Interviewer: The site on this target, a YqbF C-terminal domain-containing protein from Bacillaceae, mixes small hydrophobic side chains with many acidic and polar ones, across helices and loops. A nanobody has to cover the former while making up for any water it strips from the latter.

The target sequence is: MPKVQYKSKEGALHIGGGHFFYPNDPVEVSVEEKEQLLADYGEYLEEVLTPELHTKATLKKLNKEQQEAIIAQFDGDPVTPRNEEERITLILDLQEKKAAE

The starting nanobody is: QVQLQESGGGLVQAGGSLRLSCAASGTLFNIVVEGWYRQAPGKEREFVAAITSNGKTNYADSVKGRFTISRDNAKNTVYLQMNSLKPEDTAVYYCAVLKQAPGTGDLTMYWGQGTQVTVSS

The predicted pose of the binder on its target:
């Protein structure tokens, strides 16, 4: 589910009805709630983007071009791998390196 | 939904230059990578160049130093400047974008219709 939090490092947004947003405190909301909150309070709120990690299983469901685009997203070289296994391995390695940073 | 329209293809002599454009329209949020692929008759579609949302670029070895990808965010347009063209560059060139949904991480890839580039020797 999407998450929304208060945009600034200090302060808070209290909008009534028990709705409280604090810095660095993401709140899970529905897609519809996210769109409404950002439309109404986008000056004070931001969406927290935490994409799910790829696994070998999820990557095998993707085609070659999708796998190549992910490699580029992680600043890898999309043409170095010779086959699907090498593409998947490269994605997992790049993802692990990004998580360690 | 994203709609992509390529332009700028054509016939050029070896050693010449072309500039391809890819205009994007529709729902343009959460695009994480934009790029170019090409497909010659009887061959698989192959990667040419990509640019990430933070401006990092990647190129196929066969085009490095000759092709340059760039983006104009005000126009929602990605360009491929192709210099020192060779007959081997003859192909249909496709613009592509990758969107990644926030939260779930779901990936969707969108393609343009393609533009023909023909390099005569």

What kind of evidence do we have?

Designer: Every structure and every effect on binding here is computed by a predictive model, and none is measured. Numbering runs sequentially along each chain, with no antibody scheme. Each variant is compared with the reference, meaning the best design so far.

Interviewer: What does N58H+K99R do, in CDR2 and CDR3?

Designer: The starting nanobody has no reliable placement, so neither old residue has known contacts. The variant is predicted to bind more tightly and becomes the reference. H58 lies against the target's A72, D75 and P78 and hydrogen-bonds to its G76 backbone, while R99 finds no lasting partner. That suggests histidine matters more, though the substitutions come together.

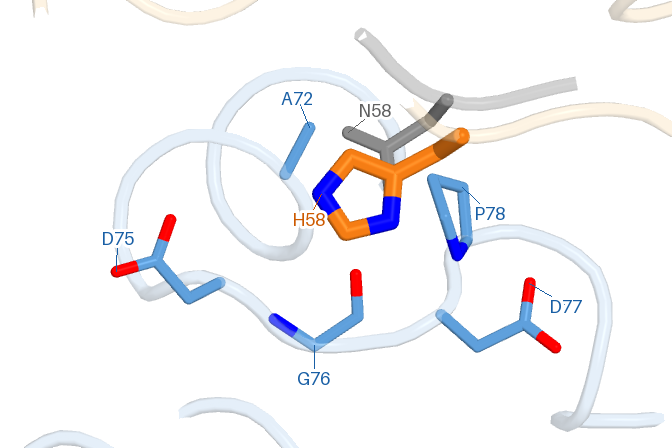
N58H beside target A72, D75, G76, D77 and P78, with the old side chain gray, the new one orange and target residues blue. These views use one predicted model apiece and draw its polar contacts as dashes; the text counts only contacts that most of the models share.

Interviewer: And L98I+A101S, both in CDR3?

Designer: L98 rests on the target's helical A69 and I70, and A101 grazes its L49. The pair is predicted to diminish binding, and the model no longer places the nanobody reliably. Isoleucine branches nearer the backbone and may fit poorly, but serine's share cannot be separated here.

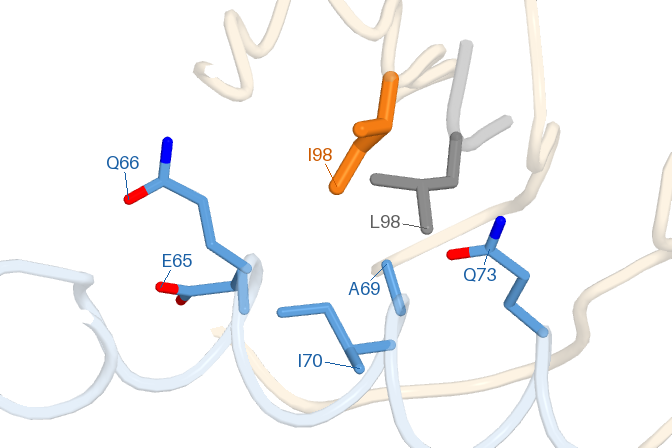
L98I beside target E65, Q66, A69, I70 and Q73.

Interviewer: What about T52V+L98F?

Designer: T52, in CDR2, sits on target A72, and L98 on target A69 and I70. This variant is expected to be a stronger binder, and both substitutions carry forward. The pose shifts, with V52 covering target A72 and Q73, and F98 meeting target E65 and A69. The binder's V33 moves from A72 to A69, its K56 forms a salt bridge with target D75, and its D61 approaches the like-charged target D77. Its Y37 loses a hydrogen bond to the E65 backbone, and its M109 leaves A69. Trading threonine's hydroxyl for a methyl plausibly suits an alanine surface, but neither substitution can take sole credit.

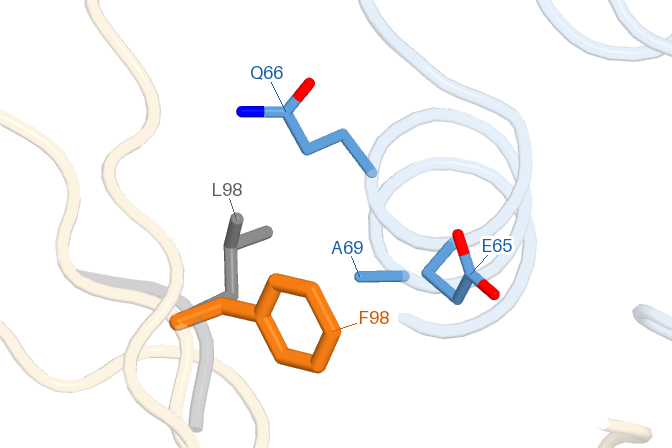
L98F beside target E65, Q66 and A69, with the old binder laid onto the new pose.

Interviewer: How does G105L fare?

Designer: G105, in CDR3, only brushes target E52 and H54. The substitution is predicted to stabilize the complex and is kept. Leucine nestles against target E52, L53, H54 and T58, probably covering surface that glycine leaves bare. Elsewhere, binder R45 trades its salt bridge with target E65 for a backbone hydrogen bond to K64, and binder F29 leaves target L38.

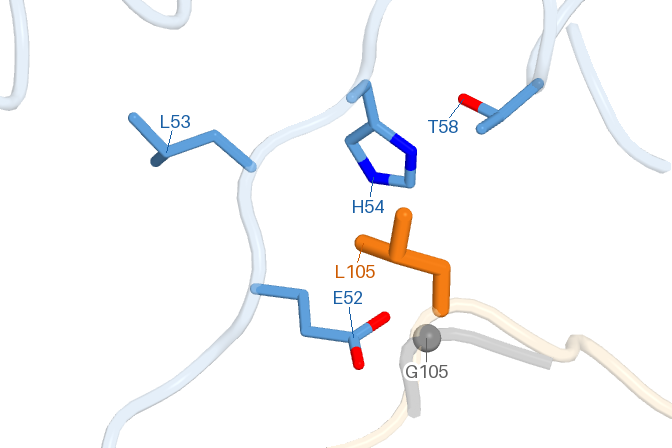
G105L beside target E52, L53, H54 and T58.

Interviewer: What happens with H58N+P102A?

Designer: H58 touches target A72, D75, G76 and P78, while P102 in CDR3 has no regular partner. By the model, this variant is less likely to bind. Asparagine retains the G76 hydrogen bond and P78 contact but gives up A72 and D75. A102 skims target L49, and binder R45 loses its bond to K64. The histidine ring seems to supply packing that an amide cannot, although removing proline may also loosen CDR3.

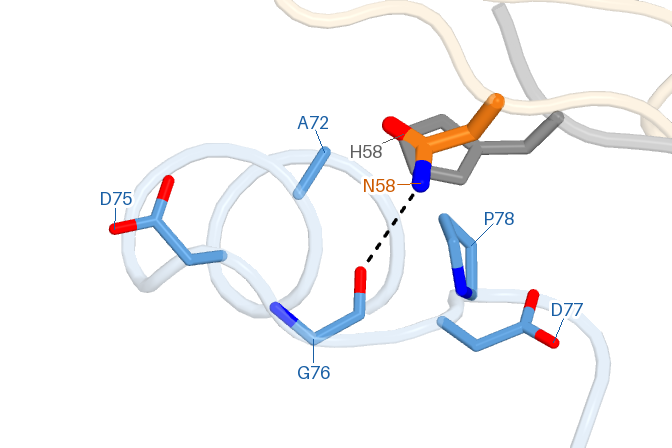
H58N beside target A72, D75, G76, D77 and P78.

Interviewer: And V33D+L105F?

Designer: V33, in CDR1, lies on target A69, and L105 on target E52, L53, H54 and T58. The variant is predicted to bind far more weakly. D33 still meets A69, F105 loses L53, and hydrogen bonds from binder Y37 to target E68 and binder Q100 to target Q73 disappear. Burying a carboxylate against alanine is probably costly, and a flat ring may fit less well than leucine.

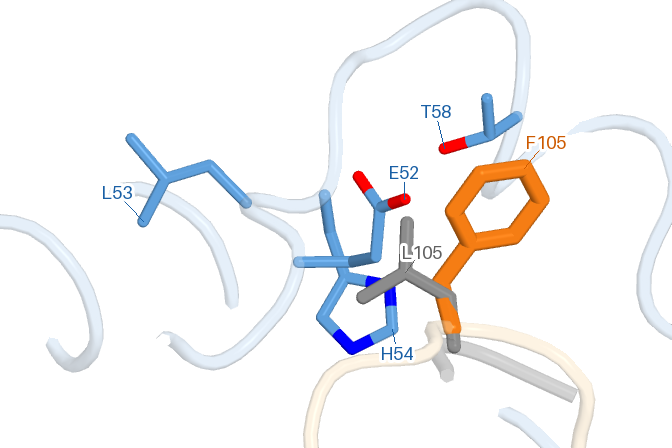
L105F beside target E52, L53, H54 and T58.

Interviewer: What does the model make of F29S+F98L?

Designer: F29, in CDR1, now has no persistent contact, while F98 lies across target E65, Q66 and A69. The pair is predicted to boost binding, giving a new reference. S29 stays free, and L98 retains only A69. Target E65 gains a backbone hydrogen bond from binder Y37, a salt bridge with R45 and packing from M109, though binder V33 leaves A69 and L107 loses a backbone hydrogen bond to Q66. The smaller leucine may let its neighbors close around E65, but its effect is not isolated.

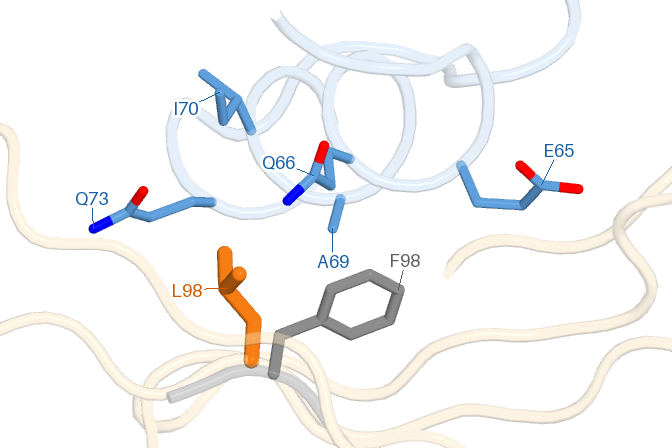
F98L beside target E65, Q66, A69, I70 and Q73.

Interviewer: What about A50K, in CDR2?

Designer: A50 makes glancing contact with target A72. This variant is far less likely to bind, by the model, and has no dependable pose. There is probably too little room for a long, charged side chain.

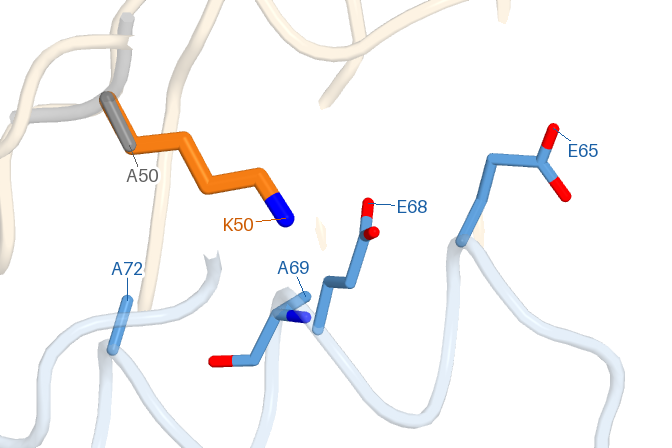
A50K beside target E65, E68, A69 and A72.

Interviewer: And L28I+A101S?

Designer: Neither L28, in CDR1, nor A101 consistently reaches the target. Predicted binding is about the same, so the reference stands. The replacements make no lasting contact either, which likely explains it.

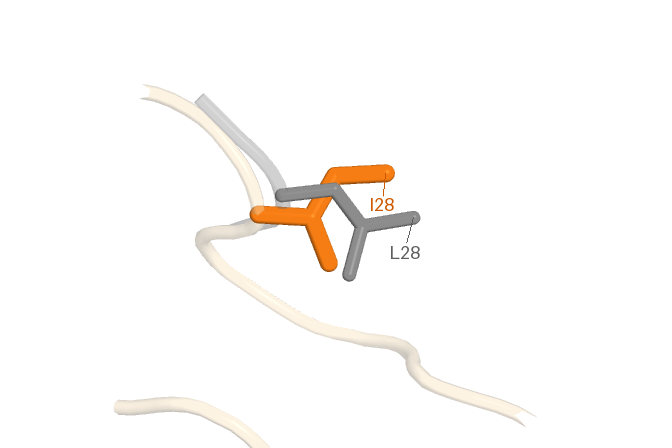
L28I, with no target residue close enough to draw.

Interviewer: How about I31V+N54D?

Designer: I31, in CDR1, has no stable partner, and N54, in CDR2, just reaches target D75. Expected binding hardly changes, and the pair is not kept. Neither new residue holds a contact, so the added negative charge may sit far enough from D75 to cost little.

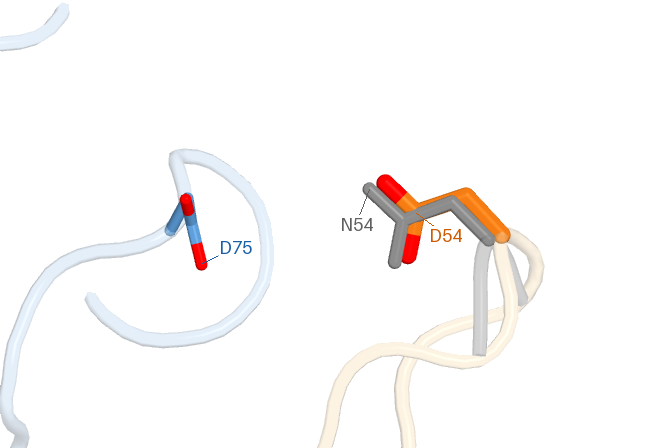
N54D beside target D75.

Interviewer: What comes of V52W+H58M?

Designer: V52 covers target A72 and Q73, and H58 spans target A72, D75, G76 and P78. The pair is predicted to destabilize the complex greatly, leaving no trustworthy placement. Tryptophan may be too bulky against the helix, and methionine cannot donate histidine's hydrogen bond. Either could be responsible.

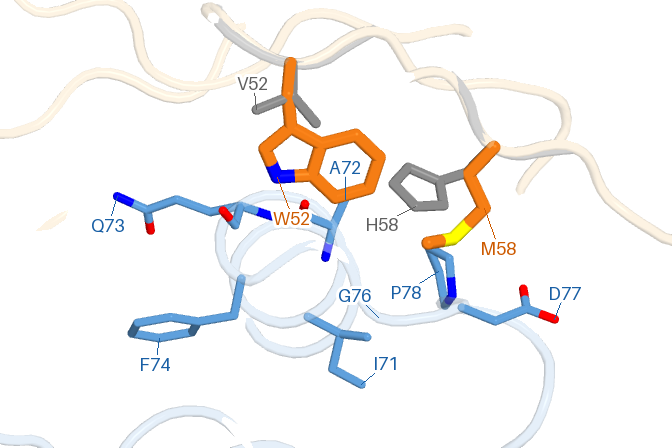
V52W+H58M laid onto the earlier design's pose, beside target residues including A72, Q73, G76 and P78.

Interviewer: And N54D+A101S together?

Designer: N54 lightly touches target D75, and A101 has no regular contact. Predicted binding is essentially unchanged, and the reference stays. Neither replacement engages the target, consistent with both positions being peripheral.

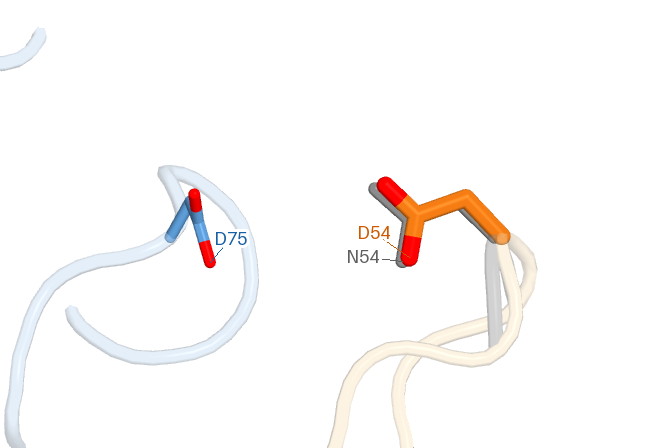
N54D near target D75.

Interviewer: What does Y59T+G103E do?

Designer: Y59, in CDR2, grazes target D77 and V79, while G103, in CDR3, hydrogen-bonds backbone to backbone with target E52. The variant is expected to be a much weaker binder. T59 has no lasting contact, and E103 loses that bond and lies near the target's negative E35. Binder Q100 loses its bond to Q73, and L105 loses both its backbone bond to E52 and its packing against L53. Charge repulsion or the loss of glycine's flexibility may displace the loop, though Y59T could contribute.

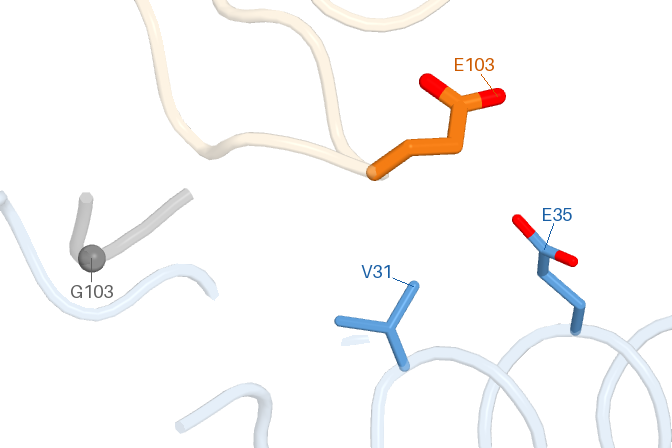
G103E beside target V31 and E35, with the old binder laid onto the new pose.

Interviewer: And L28I+I31V?

Designer: Neither CDR1 residue has a steady hold on the target. Modelled binding stays level, so neither substitution is kept. The new side chains remain unengaged, and a hydrogen bond gained between binder H58 and target D75 brings no evident benefit.

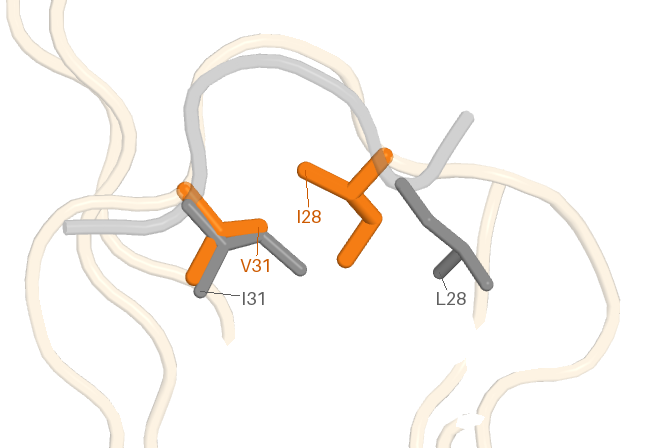
L28I+I31V, with no target residue close enough to draw.

Interviewer: What about L98I alone?

Designer: L98 rests on target A69. The variant is predicted to bind more weakly. Isoleucine still reaches A69, but binder Y37 loses its hydrogen bond to the target's E65 backbone. Since the larger phenylalanine can be accommodated here, branching next to the backbone is a likelier cause than size.

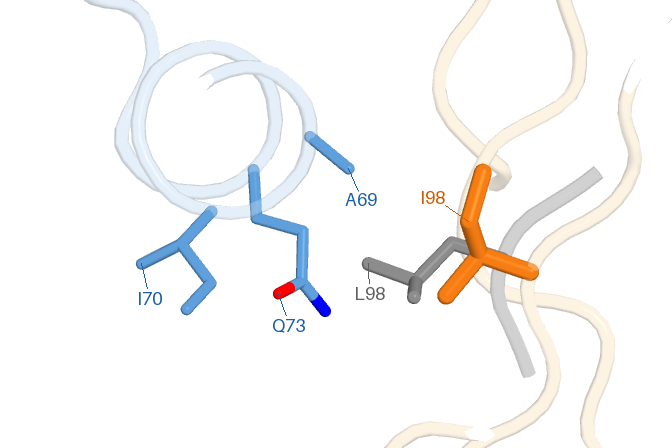
L98I beside target A69, I70 and Q73.

Interviewer: How does L105G fare?

Designer: L105 lies against target E52, L53, H54 and T58, and its backbone hydrogen-bonds to E52. The substitution is predicted to diminish binding sharply. Glycine merely brushes target P51, and binder G103 also loses its backbone bond with E52. The leucine side chain apparently anchors the loop where those bonds can form.

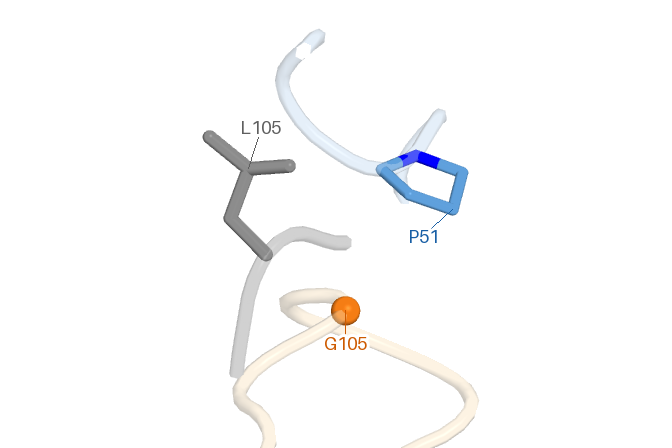
L105G beside target P51, with the old binder laid onto the new pose.

Interviewer: And N54S+L107N?

Designer: N54 skims target D75, and L107, in CDR3, presses against target L62 and I70. This variant is expected to be a weaker binder. S54 keeps the faint D75 contact, while N107 only grazes target H54, Q66 and I70. A polar amide probably suits that hydrophobic patch poorly, though the substitutions are not separated.

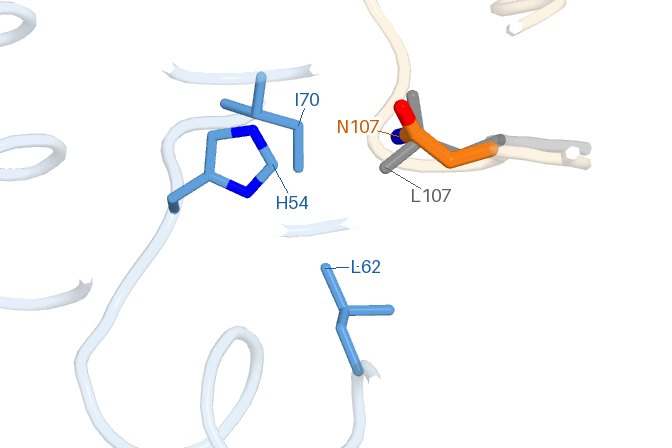
L107N beside target H54, L62 and I70.

Interviewer: What happens with H58V+T104V?

Designer: H58 contacts target A72, D75, G76 and P78, and T104, in CDR3, just reaches target E52. The pair is predicted to destabilize the complex severely. V58 keeps only P78, and V104 brushes E52 and L53. Binder V52 leaves A72, and binder G103 and L105 lose their backbone bonds to E52. Valine lacks histidine's reach and hydrogen-bond donor, a plausible cause, but T104V may also disturb CDR3.

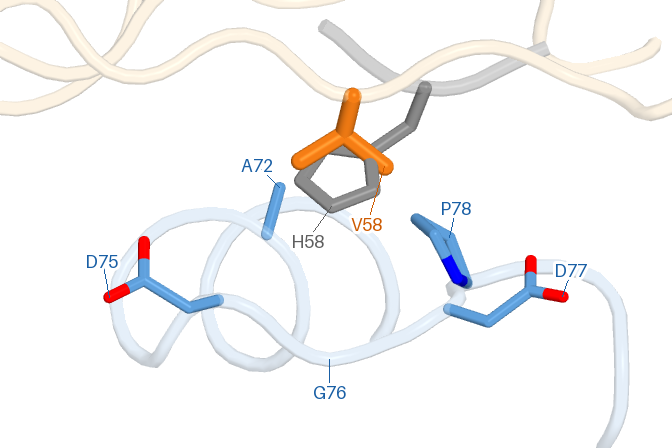
H58V beside target A72, D75, G76, D77 and P78.

Interviewer: Which design comes out best overall?

Designer: It carries F29S+T52V+N58H+K99R+G105L, with position 98 back at leucine. It is predicted to bind far more tightly than the start, although confidence in the modelled interface is only moderate.

Its sequence is: QVQLQESGGGLVQAGGSLRLSCAASGTLSNIVVEGWYRQAPGKEREFVAAIVSNGKTHYADSVKGRFTISRDNAKNTVYLQMNSLKPEDTAVYYCAVLRQAPGTLDLTMYWGQGTQVTVSS

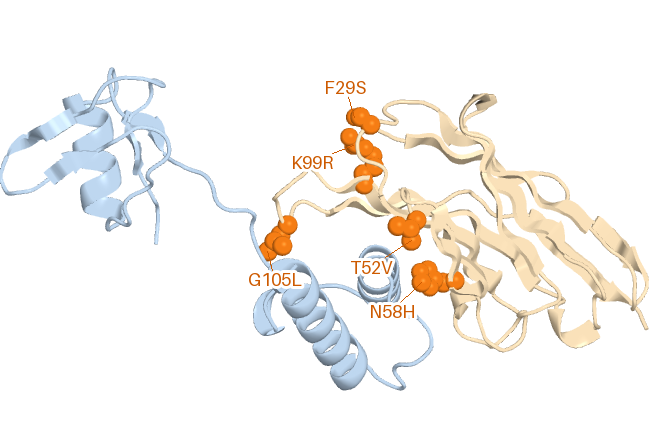
The whole final complex, with the target pale blue, the binder pale orange and side chains that differ from the start as orange spheres.

Interviewer: So what does this target want from a binder?

Designer: In CDR3, the predictions favor leucines: at 105 against target E52, L53, H54 and T58, at 98 against target A69, and at 107 against target L62 and I70. Single substitutions support the first two. Glycine at 103 appears to help the loop pair with the E52 backbone.

In CDR2, they favor a small residue at 50 and, on the evidence of paired substitutions, a compact valine at 52 and histidine at 58, which combines ring packing with a hydrogen bond to target G76. Around these, the binder's E44, R45 and K56 form modelled salt bridges with target K64, E65 and D75, respectively, while its Y37 hydrogen-bonds to E65 and E68, and its Q100 to Q73.

Binder positions 28, 31, 54 and 101 tolerate modest changes. The predictions disfavor lysine at 50, isoleucine at 98 and glycine at 105. Less directly, they argue against acids at 33 or 103, bulky aromatics at 52 or 105, a polar residue at 107, and giving up histidine at 58.